# Antibody Fv substitutions at a proline-rich site on TK0562

The site on the UPF0251 protein TK0562 from Thermococcus kodakarensis combines a proline-rich loop with hydrophobic side chains on neighbouring strands and scattered charges. Proline offers a nonpolar ring but no backbone NH, so a binder must cover greasy surface while finding partners for the polar groups beside it. All structures here are computed, and the binding outcomes are predictions drawn from them, not measurements.

Target sequence: MPRGMGWGRGRGRRRKMRMIGFIPQVRHFYPAQPPVFQPKPPIFMTYEEFEALRLVDYEGLTQEEAGQRMGVSRGTVWRALTSARKKVAQMLVEGRELIILPGGNEVPRGADE

Starting antibody Fv: VH: QVQLVQSGAEVKKPGSSVKVSCKASGYNFKDWPLHWVRQAPGQGLEWIGYIIPVFDYTEYNQKFKDKATITADESTNTAYMELSSLRSEDTAVYYCARSYGGLDYWGQGTLVTVSS VL: DIQMTQSPSTLSASVGDRVTITCSASSSVNVVHWYQQKPGKAPKLLIYTTSYLQSGVPARFSGSGSGTEFTLTISSLQPDDFATYYCHQSNNLPYTFGQGTKVEVK

The two are predicted to dock like this:
């Protein structure tokens, strides 16, 4: 697997790098009946948000277990999951497109760093 | 009301580069994906890539990854596509388009002609 | 890459004819979009997400299909409908168009 977006290697970053075990091939989701009156832009979900949702809500892991898989704290999982759940709900309520894209901090699982 | 206005036609020599602009109005440019599509003379449509301006996030057709560079300037609501190392095969009309479901609004197209 | 193959490549028809254009995907896609293009003009979106008419598109246009097979139908061809039509998938990168179907005067 390739490394992420060419991120640096050092502690000079203020962000913690995330490990992503699954990058979806289908990243753009369309409503079958999109609203015609007030079009709204897509909802954007990061790979971290998607991974948290997948591990906890699809695979059934605890937030602690998901944190271990992702190389982040349980609190980071909680924030990503809370955001992801809100975005899915918003997508359904508003009939919006959803695009899954990197958040700038994601590294594929198996990469050093 | 949504409008995409592209820069004018270009005639270029092989080996040079060109930068095509696409100025958006009538919607919140930064939040909507903007695509580039080309059409060689007498040929069909070919997707190049898109940008999501607010994230400066791009996706490219692998065929064009070393040819095209897509950027956006949120302050001017303008997307750009730069084509490098031009060859005669790059002669085409280049369109920008917004996506909402399909590509719902298109620019008028920019003809780039590459000739020696 | 998902290849989109349109049939026929060229179609000769008269005003009033029912016209059907097909689009076959090399692997399953969820939806396709359809565009009309006239010479010297940008493409115009007709049908999005397989079956939904874009605003301002006449009701004689309709779309259907699923999986690998999709159709665009013009129930009664009008003079304004002589053009080239493209299908388009945005399910998988790279996004791809069919090669086009030119509808011309018989």
């Amino acid at each position: 697997m390739p490394r992420g977006m060419g991120w640096g290697r050092g502690r000079g970053r203020r962000r913690k790098m995330r490990m992503i075990g699954f990058i979806p091939q289908v990243r753009h989701f369309y409503p079958a009946q999109p609203p015609v009156f007030q079009p709204k832009p897509p909802i954007f979900m990061t790979y971290e948000e998607f991974e948290a949702l997948r591990l906890v809500d699809y695979e059934g892991l605890t937030q602690e277990e998901a944190g271990q898989r992702m190389g982040v704290s349980r609190g980071t999982v909680w924030r990503a999951l809370t955001s992801a759940r809100k975005k899915v709900a918003q997508m359904l309520v508003e009939g919006r497109e959803l695009i899954i894209l990197p958040g700038g901090n994601e590294v594929p699982r198996g990469a050093d760093e | 009301q949504v409008q995409l206005v592209q820069s004018g036609a270009e005639v270029k020599k092989p080996g040079s580069s060109v930068k095509v602009s696409c100025k958006a109005s009538g919607y919140n440019f930064k939040d909507w994906p903007l695509h580039w599509v080309r059409q060689a003379p007498g040929q069909g449509l070919e997707w190049i890539g898109y940008i999501i301006p607010v994230f400066d996030y791009t996706e490219y057709n692998q065929k064009f990854k070393d040819k095209a560079t897509i950027t956006a300037d949120e302050s001017t609501n303008t997307a750009y596509m730069e084509l490098s190392s031009l060859r005669s095969e790059d002669t085409a009309v280049y369109y920008c388009a917004r996506s909402y479901g399909g590509l719902d609004y298109w620019g008028q197209g920019t003809l780039v002609t590459v000739s020696s | 890459d998902i290849q989109m193959t349109q049939s026929p490549s060229t179609l000769s028809a008269s005003v009033g004819d029912r016209v059907t254009i097909t689009c076959s995907a090399s692997s399953s896609v969820n939806v396709v979009h359809w565009y009309q293009q006239k010479p010297g003009k940008a493409p115009k979106l007709l049908i999005y997400t397989t079956s939904y008419l874009q605003s301002g598109v006449p009701a004689r246009f309709s779309g259907s299909g699923s999986g690998t097979e999709f159709t665009l139908t013009i129930s009664s061809l009008q003079p304004d409908d002589f053009a080239t039509y493209y299908c388009h998938q945005s399910n998988n990168l790279p996004y791809t168009f069919g090669q086009g179907t030119k509808v011309e005067v018989k």

Numbering is sequential along each chain and follows no antibody scheme. Binder residues are marked VH or VL. Each design is built on and compared with the baseline, the best design up to that point, which is initially the starting Fv.

Design 1. Of the baseline and the VL N91->M variant, neither is predicted to bind better. In CDR-L3, the asparagine makes no consistent contact, whereas methionine lies against target Y30. The added nonpolar contact brings no evident benefit, and the baseline stands.

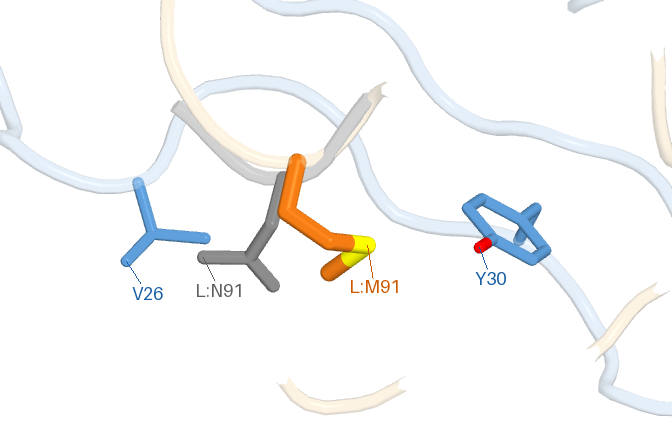
VL N91->M near target V26 and Y30, with the old side chain gray, the new one orange and target residues blue. Dashes in these pictures mark polar contacts in a single prediction; only those that persist from model to model count as bonds in the text.

Design 2. With VH F55->G + VL T49->N + VL Y52->W + VL S90->D, predicted engagement of the target weakens. In the baseline, VH F55 (CDR-H2) rests on target F44, VL T49 and Y52 (CDR-L2) border the loop around target A32, and VL S90 (CDR-L3) hydrogen-bonds to target Y30. The variant cannot be placed reliably, so its contacts are unknown and no single substitution can be blamed.

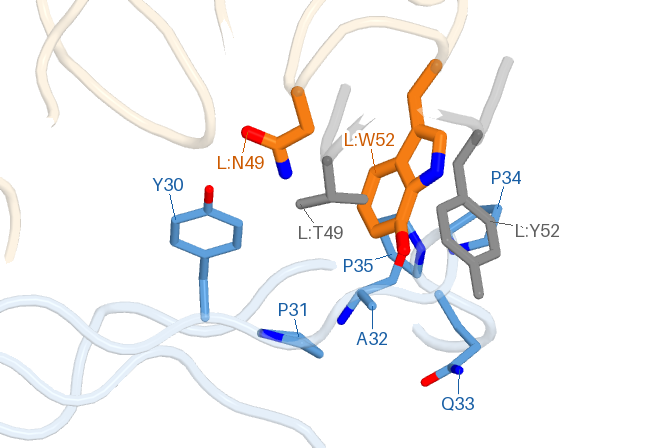
VL Y52->W + VL T49->N beside target Y30 through P35.

Design 3. For VH Y100->A + VL H33->V + VL Y52->S + VL S90->V, the modelled hold on the target is looser than the baseline's. VH Y100 (CDR-H3) covers target P34 and P39 and hydrogen-bonds to the P35 backbone, while alanine only grazes target E97. VL S52 loses the tyrosine's bond to the target A32 backbone. At target Y30, VL V90 trades hydrogen bonds for packing and VL V33 loses a faint contact. The binder moves and VL Y95 meets target H28, but this apparently cannot offset the combined losses.

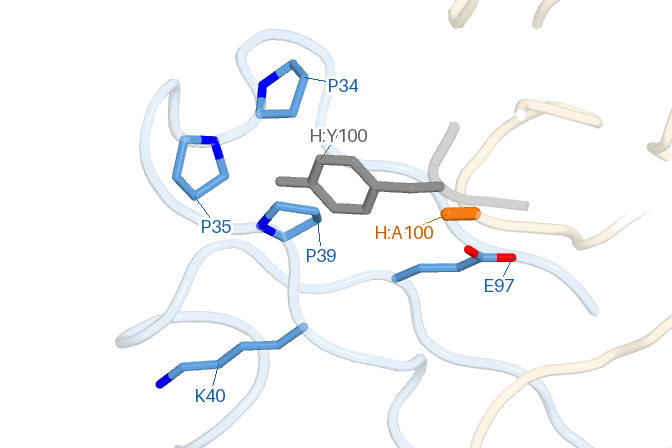
VH Y100->A with target P34, P35, P39, K40 and E97.

Design 4. The variant VH D31->S + VH F55->W + VH Y100->T + VL T49->S is predicted to underperform the baseline. VH S31 (CDR-H1) keeps the contact with target P41, and VH W55 extends from target F44 to T46 and L101. VL S49 and Y52 settle against target P34, and VL V31 against A32. VH T100, however, gives up the tyrosine's proline packing and backbone bond. Broader contact does not ensure a better prediction, though the cause is not isolated.

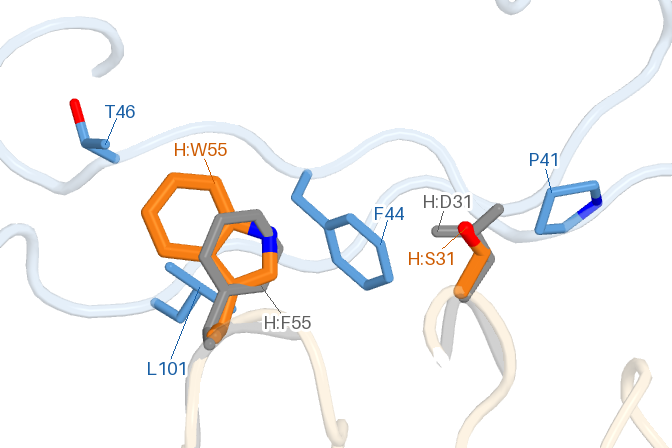
VH F55->W + VH D31->S near target P41, F44, T46 and L101.

Design 5. Between the baseline and VH D31->K + VH F55->W + VH Y100->L + VL Y52->H, the better predicted binder is the baseline. VH K31 still meets target P41, VH W55 spreads beyond target F44, and VL H52 preserves the bond to the target A32 backbone. VH L100 retains target P39 but cannot hydrogen-bond through its side chain. The complex also rearranges, breaking the salt bridge between VH E59 and target R27. These polar losses may contribute.

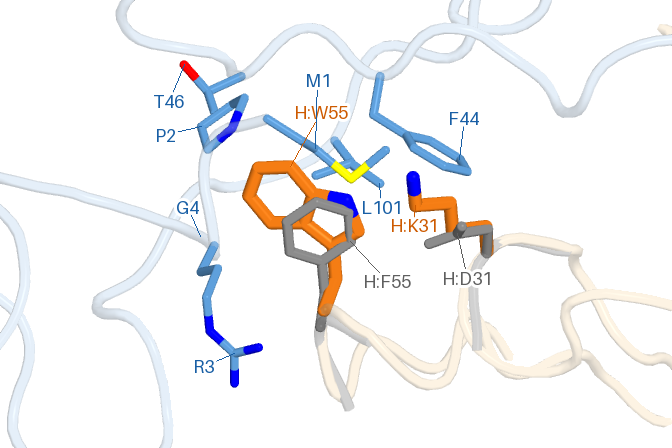
VH F55->W + VH D31->K near target P2, F44, T46 and L101, with the baseline superimposed on the variant's pose.

Design 6. With VH I52->Y, predicted engagement falls sharply. The CDR-H2 isoleucine sits against target F44, and the variant yields no trustworthy complex. Because this substitution is made alone, the loss belongs to it. A plausible reading is that the space beside F44 suits a compact, branched side chain and cannot accept a long phenolic one.

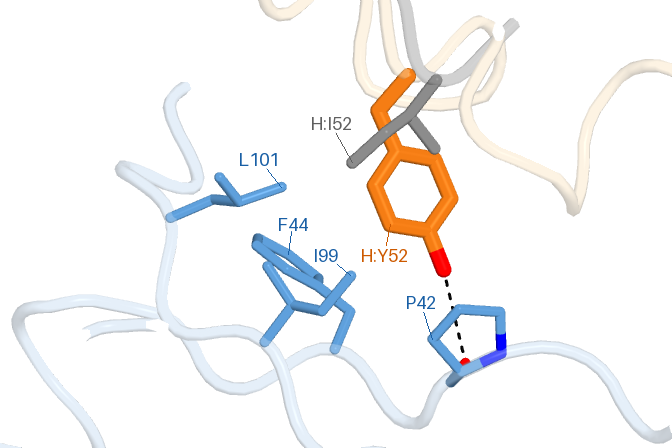
VH I52->Y among target P42, F44, I99 and L101.

Design 7. For VH Y100->F + VH G101->D + VL Y48->W + VL L93->F, the predicted hold is far looser than the baseline's. No dependable binding geometry emerges. Phenylalanine removes the hydroxyl from VH Y100, tryptophan enlarges the VL framework residue touching target P34, and VL F93 adds bulk near target R27. VH G101 bonds through its backbone to target E97, so aspartate there could introduce charge repulsion, but that remains an inference.

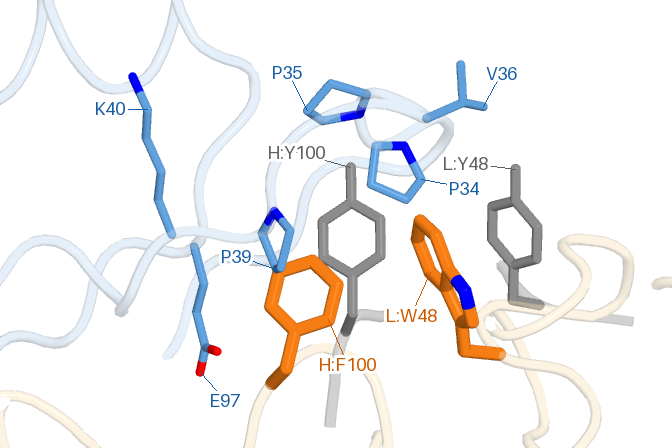
VH Y100->F + VL Y48->W near target P34, P35, P39 and E97.

Design 8. The variant VH D31->E + VH Y100->T is expected to perform much like the baseline, which is retained. VH E31 keeps target P41. Threonine loses the tyrosine's contacts but hydrogen-bonds to the target K40 backbone. As the binder repositions, VL T49 and Y52 close on target P34, and VH F55 reaches target L101. Tyrosine at VH 100 thus appears replaceable when other contacts compensate, so its removal need not explain design 4.

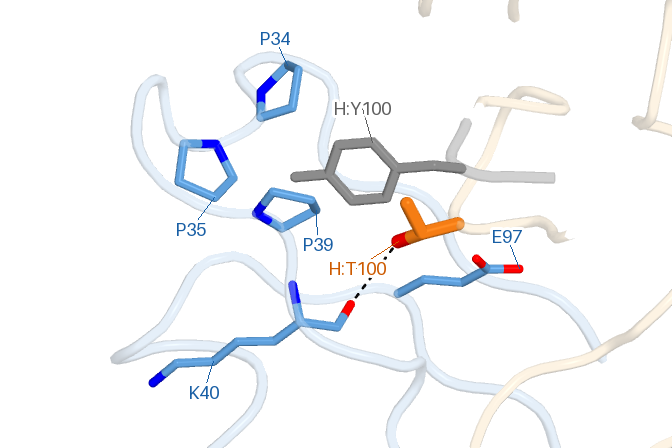
VH Y100->T with target P34, P35, P39, K40 and E97.

Design 9. Of the baseline and the VH I52->M variant, the baseline is predicted to bind better. The model offers no reliable replacement for the isoleucine's contact with target F44. Methionine is similarly hydrophobic but longer, unbranched and more flexible. Together with design 6, this suggests that shape matters here as well as hydrophobicity.

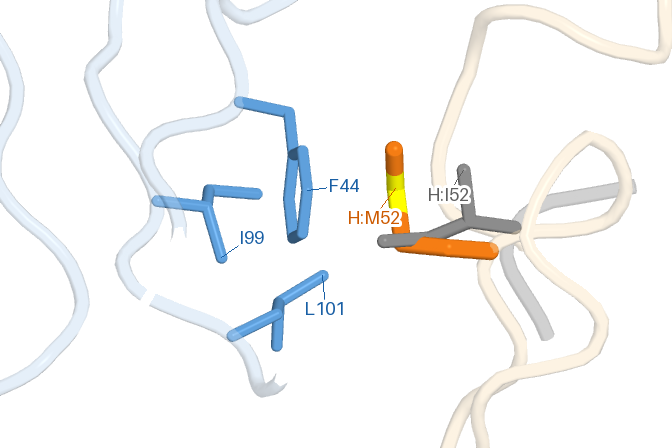
VH I52->M beside target F44, I99 and L101.

Design 10. With VH D31->G + VL Y52->S, predicted engagement is essentially unchanged, and the baseline is kept. Glycine only skims target P41, while serine gives up the tyrosine's packing but here maintains the bond to the target A32 backbone. A change in placement brings VL T49 against target Y30 and separates VH E59 from target R27. Neither original side chain seems indispensable.

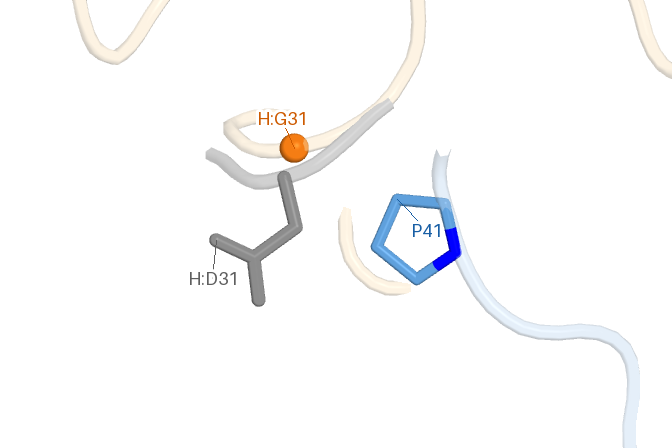
VH D31->G next to target P41.

Design 11. For VH G101->L + VL S90->G, the predicted hold is firmer than the baseline's. The CDR-H3 leucine keeps the backbone bond to target E97 and adds packing against target P31, P34 and E97, a good chemical match for proline rings. VL G90 loses the serine hydroxyl, but its backbone bonds to target H28 as well as Y30. In the adjusted complex, VL H33 meets target Y30 and VL Y52 meets P34, while the VH E59 salt bridge and the VH Y100 bond to target P35 lapse. The contributions cannot be separated, and both substitutions enter the baseline.

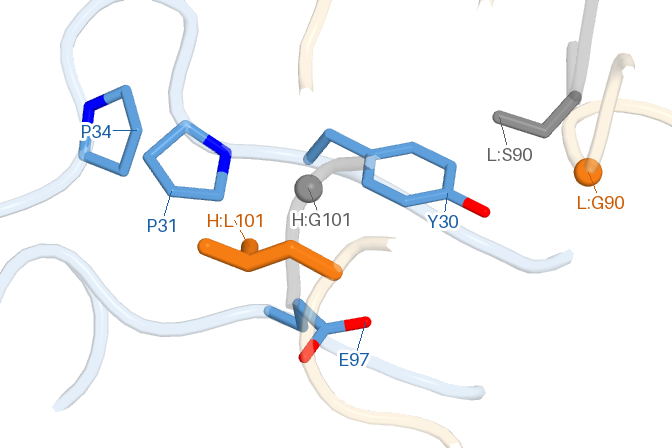
VH G101->L + VL S90->G with target Y30, P31, P34 and E97.

Design 12. The variant VH D31->E + VH Y100->E + VL Y48->I + VL G90->N is predicted to underperform the baseline by a wide margin. The first three positions still touch target P41, P39 and P34, respectively. VL N90, however, loses the glycine's backbone bonds to target H28 and Y30. The binder is displaced, VH L101 leaves target E97 for Y30, and VL H33 loses Y30. Crowding at VL 90 or repulsion between VH E100 and target E97 could be responsible.

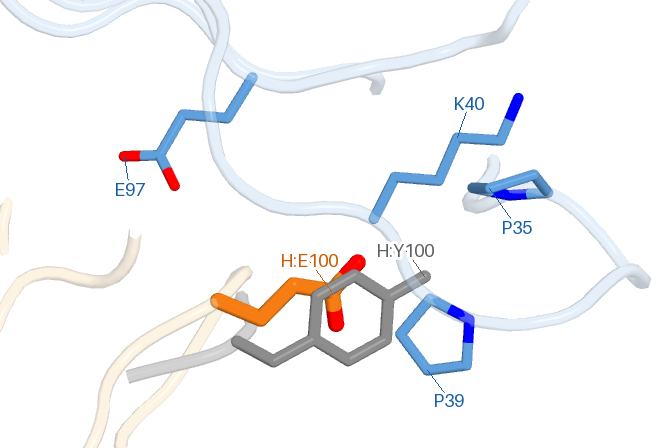
VH Y100->E near target P35, P39, K40 and E97.

Design 13. Between the baseline and VH L101->G + VL V31->T + VL T49->D + VL G90->E, the prediction favours the baseline. Removing the leucine forfeits its contacts with target P31, P34 and E97. VL T31 and D49 no longer rest on target Y30, and VL E90 loses its backbone bonds, ending up loosely beside target P41 in a different binding mode. Stripping nonpolar surface while adding charge probably disfavours the previous arrangement.

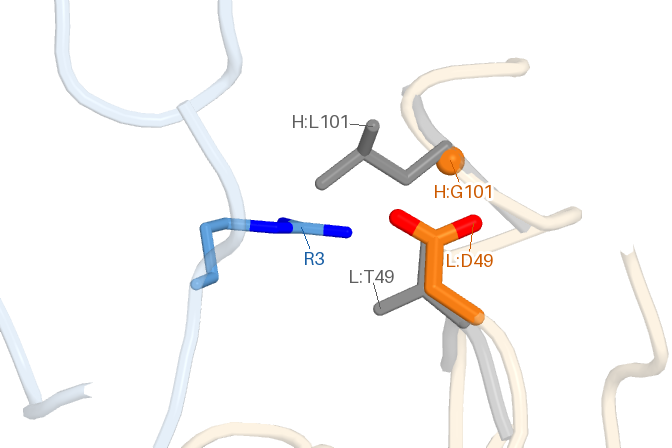
VH L101->G + VL T49->D and target R3, with the baseline superimposed on the variant's pose.

Design 14. With VH D31->E, predicted engagement stays about level, so the baseline stands. Both acids lie against target P41, although VH P33 loses touch with target F44. An extra methylene appears to matter little here, which points to the other substitutions as the source of the decline in design 12.

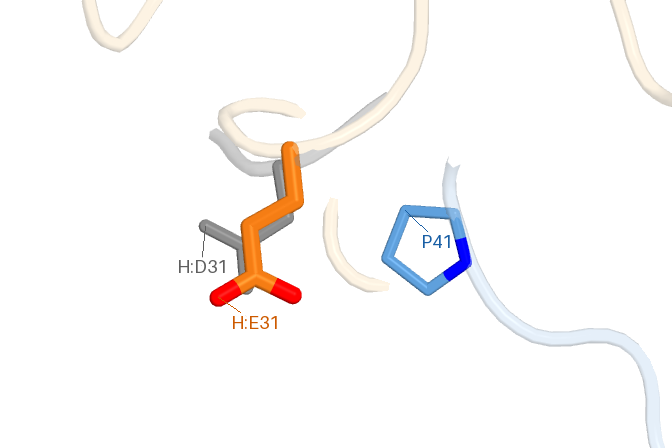
VH D31->E next to target P41.

Design 15. For VH V54->Y + VH F55->L, the modelled hold is neither firmer nor looser than the baseline's. In CDR-H2, tyrosine reaches target F44, which valine does not, and leucine preserves the phenylalanine's contact with the same ring. Aliphatic packing seems adequate at VH 55 in this combination, but the pair is not carried forward.

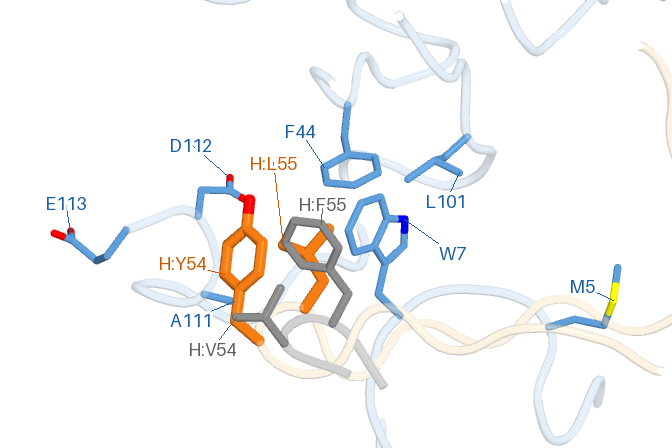
VH F55->L + VH V54->Y with target M5, W7, F44 and L101.

Design 16. The VL L93->V variant is predicted to outperform the baseline. Both CDR-L3 side chains only brush target R27, so direct contact does not explain the gain. Nearby, VL N91 now touches target V26 and forms a main-chain hydrogen bond with R27, and the VH E59 salt bridge returns. VL G90 loses target H28, and VH Y57 loses target P102. The shorter side chain may let the loop seat more favourably. VL V93 joins the baseline.

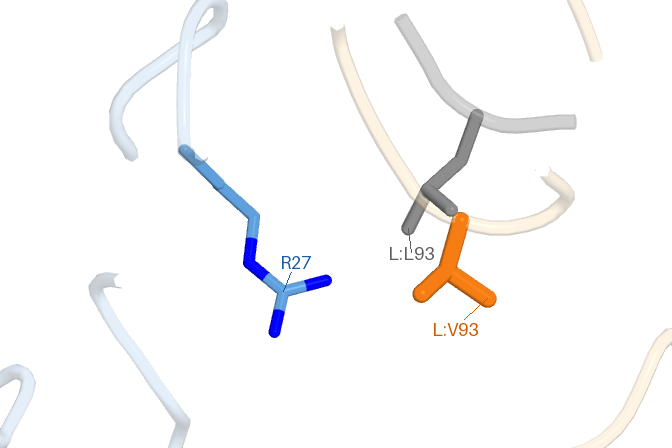
VL L93->V beside target R27.

Design 17. Of the baseline and VH V54->Q + VH F55->L + VH T58->A + VL Y52->N, the better predicted binder is the variant. VH L55 spans target F44 and L101, where phenylalanine meets only F44. VH Q54 just reaches target F44, and VH 58 makes no consistent contact before or after. VL N52 sheds packing against target A32 and P34 but keeps the A32 backbone bond. VH Y57 exchanges target W7 for P102, and VL N91 loses its bond to target R27. No substitution can be credited individually, and all four are adopted.

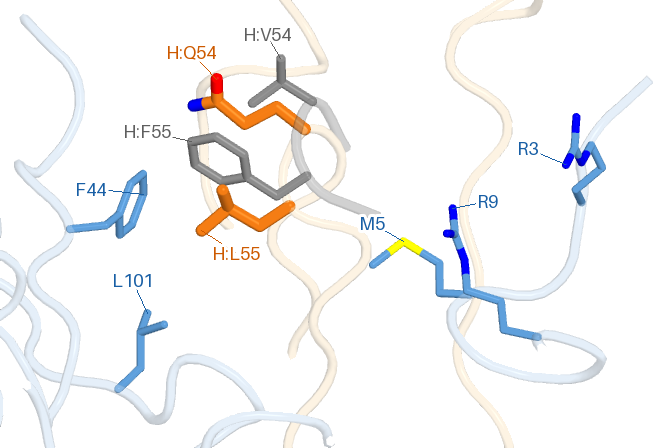
VH F55->L + VH V54->Q with target R3, M5, R9, F44 and L101.

Design 17 is the best overall, with a confidently modelled interface and far better predicted binding than the starting Fv. It carries VH V54->Q + VH F55->L + VH T58->A + VH G101->L + VL Y52->N + VL S90->G + VL L93->V.

Final sequence: VH: QVQLVQSGAEVKKPGSSVKVSCKASGYNFKDWPLHWVRQAPGQGLEWIGYIIPQLDYAEYNQKFKDKATITADESTNTAYMELSSLRSEDTAVYYCARSYLGLDYWGQGTLVTVSS VL: DIQMTQSPSTLSASVGDRVTITCSASSSVNVVHWYQQKPGKAPKLLIYTTSNLQSGVPARFSGSGSGTEFTLTISSLQPDDFATYYCHQGNNVPYTFGQGTKVEVK

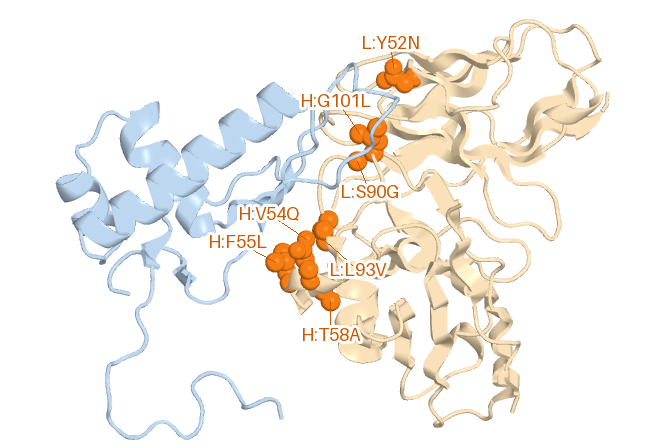
The final complex, with the target pale blue, the binder pale orange and side chains that differ from the start as orange spheres.

The predictions favour nonpolar cover for the target's prolines and strands. VH L101 lies over target P31 and P34 while its backbone bonds to E97, with VL Y48 also on P34 and VH W32 and Y100 on P39. Around target F44 and L101, they favour isoleucine at VH 52 and accept leucine at VH 55, flanked by VH P33 and Y57. VH 31, beside target P41, is comparatively permissive.

Along the target's Q25 to A32 stretch, the favoured pattern is small or polar residues that supply hydrogen bonds. VL G90 bonds to target Y30, VL N30, N91 and N92 to the target backbone, and VL N52 to the A32 backbone. VL V31, H33 and T49 surround target Y30, VL Y95 engages H28, and VH E59 pairs with R27, near which valine is preferred to leucine at VL 93.

The clearest substitutions to avoid are tyrosine and methionine at VH 52. Acidic residues at VH 100, VH 101 or VL 90 and tryptophan at VH 55 also accompany weaker predicted binding, although they appear only in combination with other substitutions.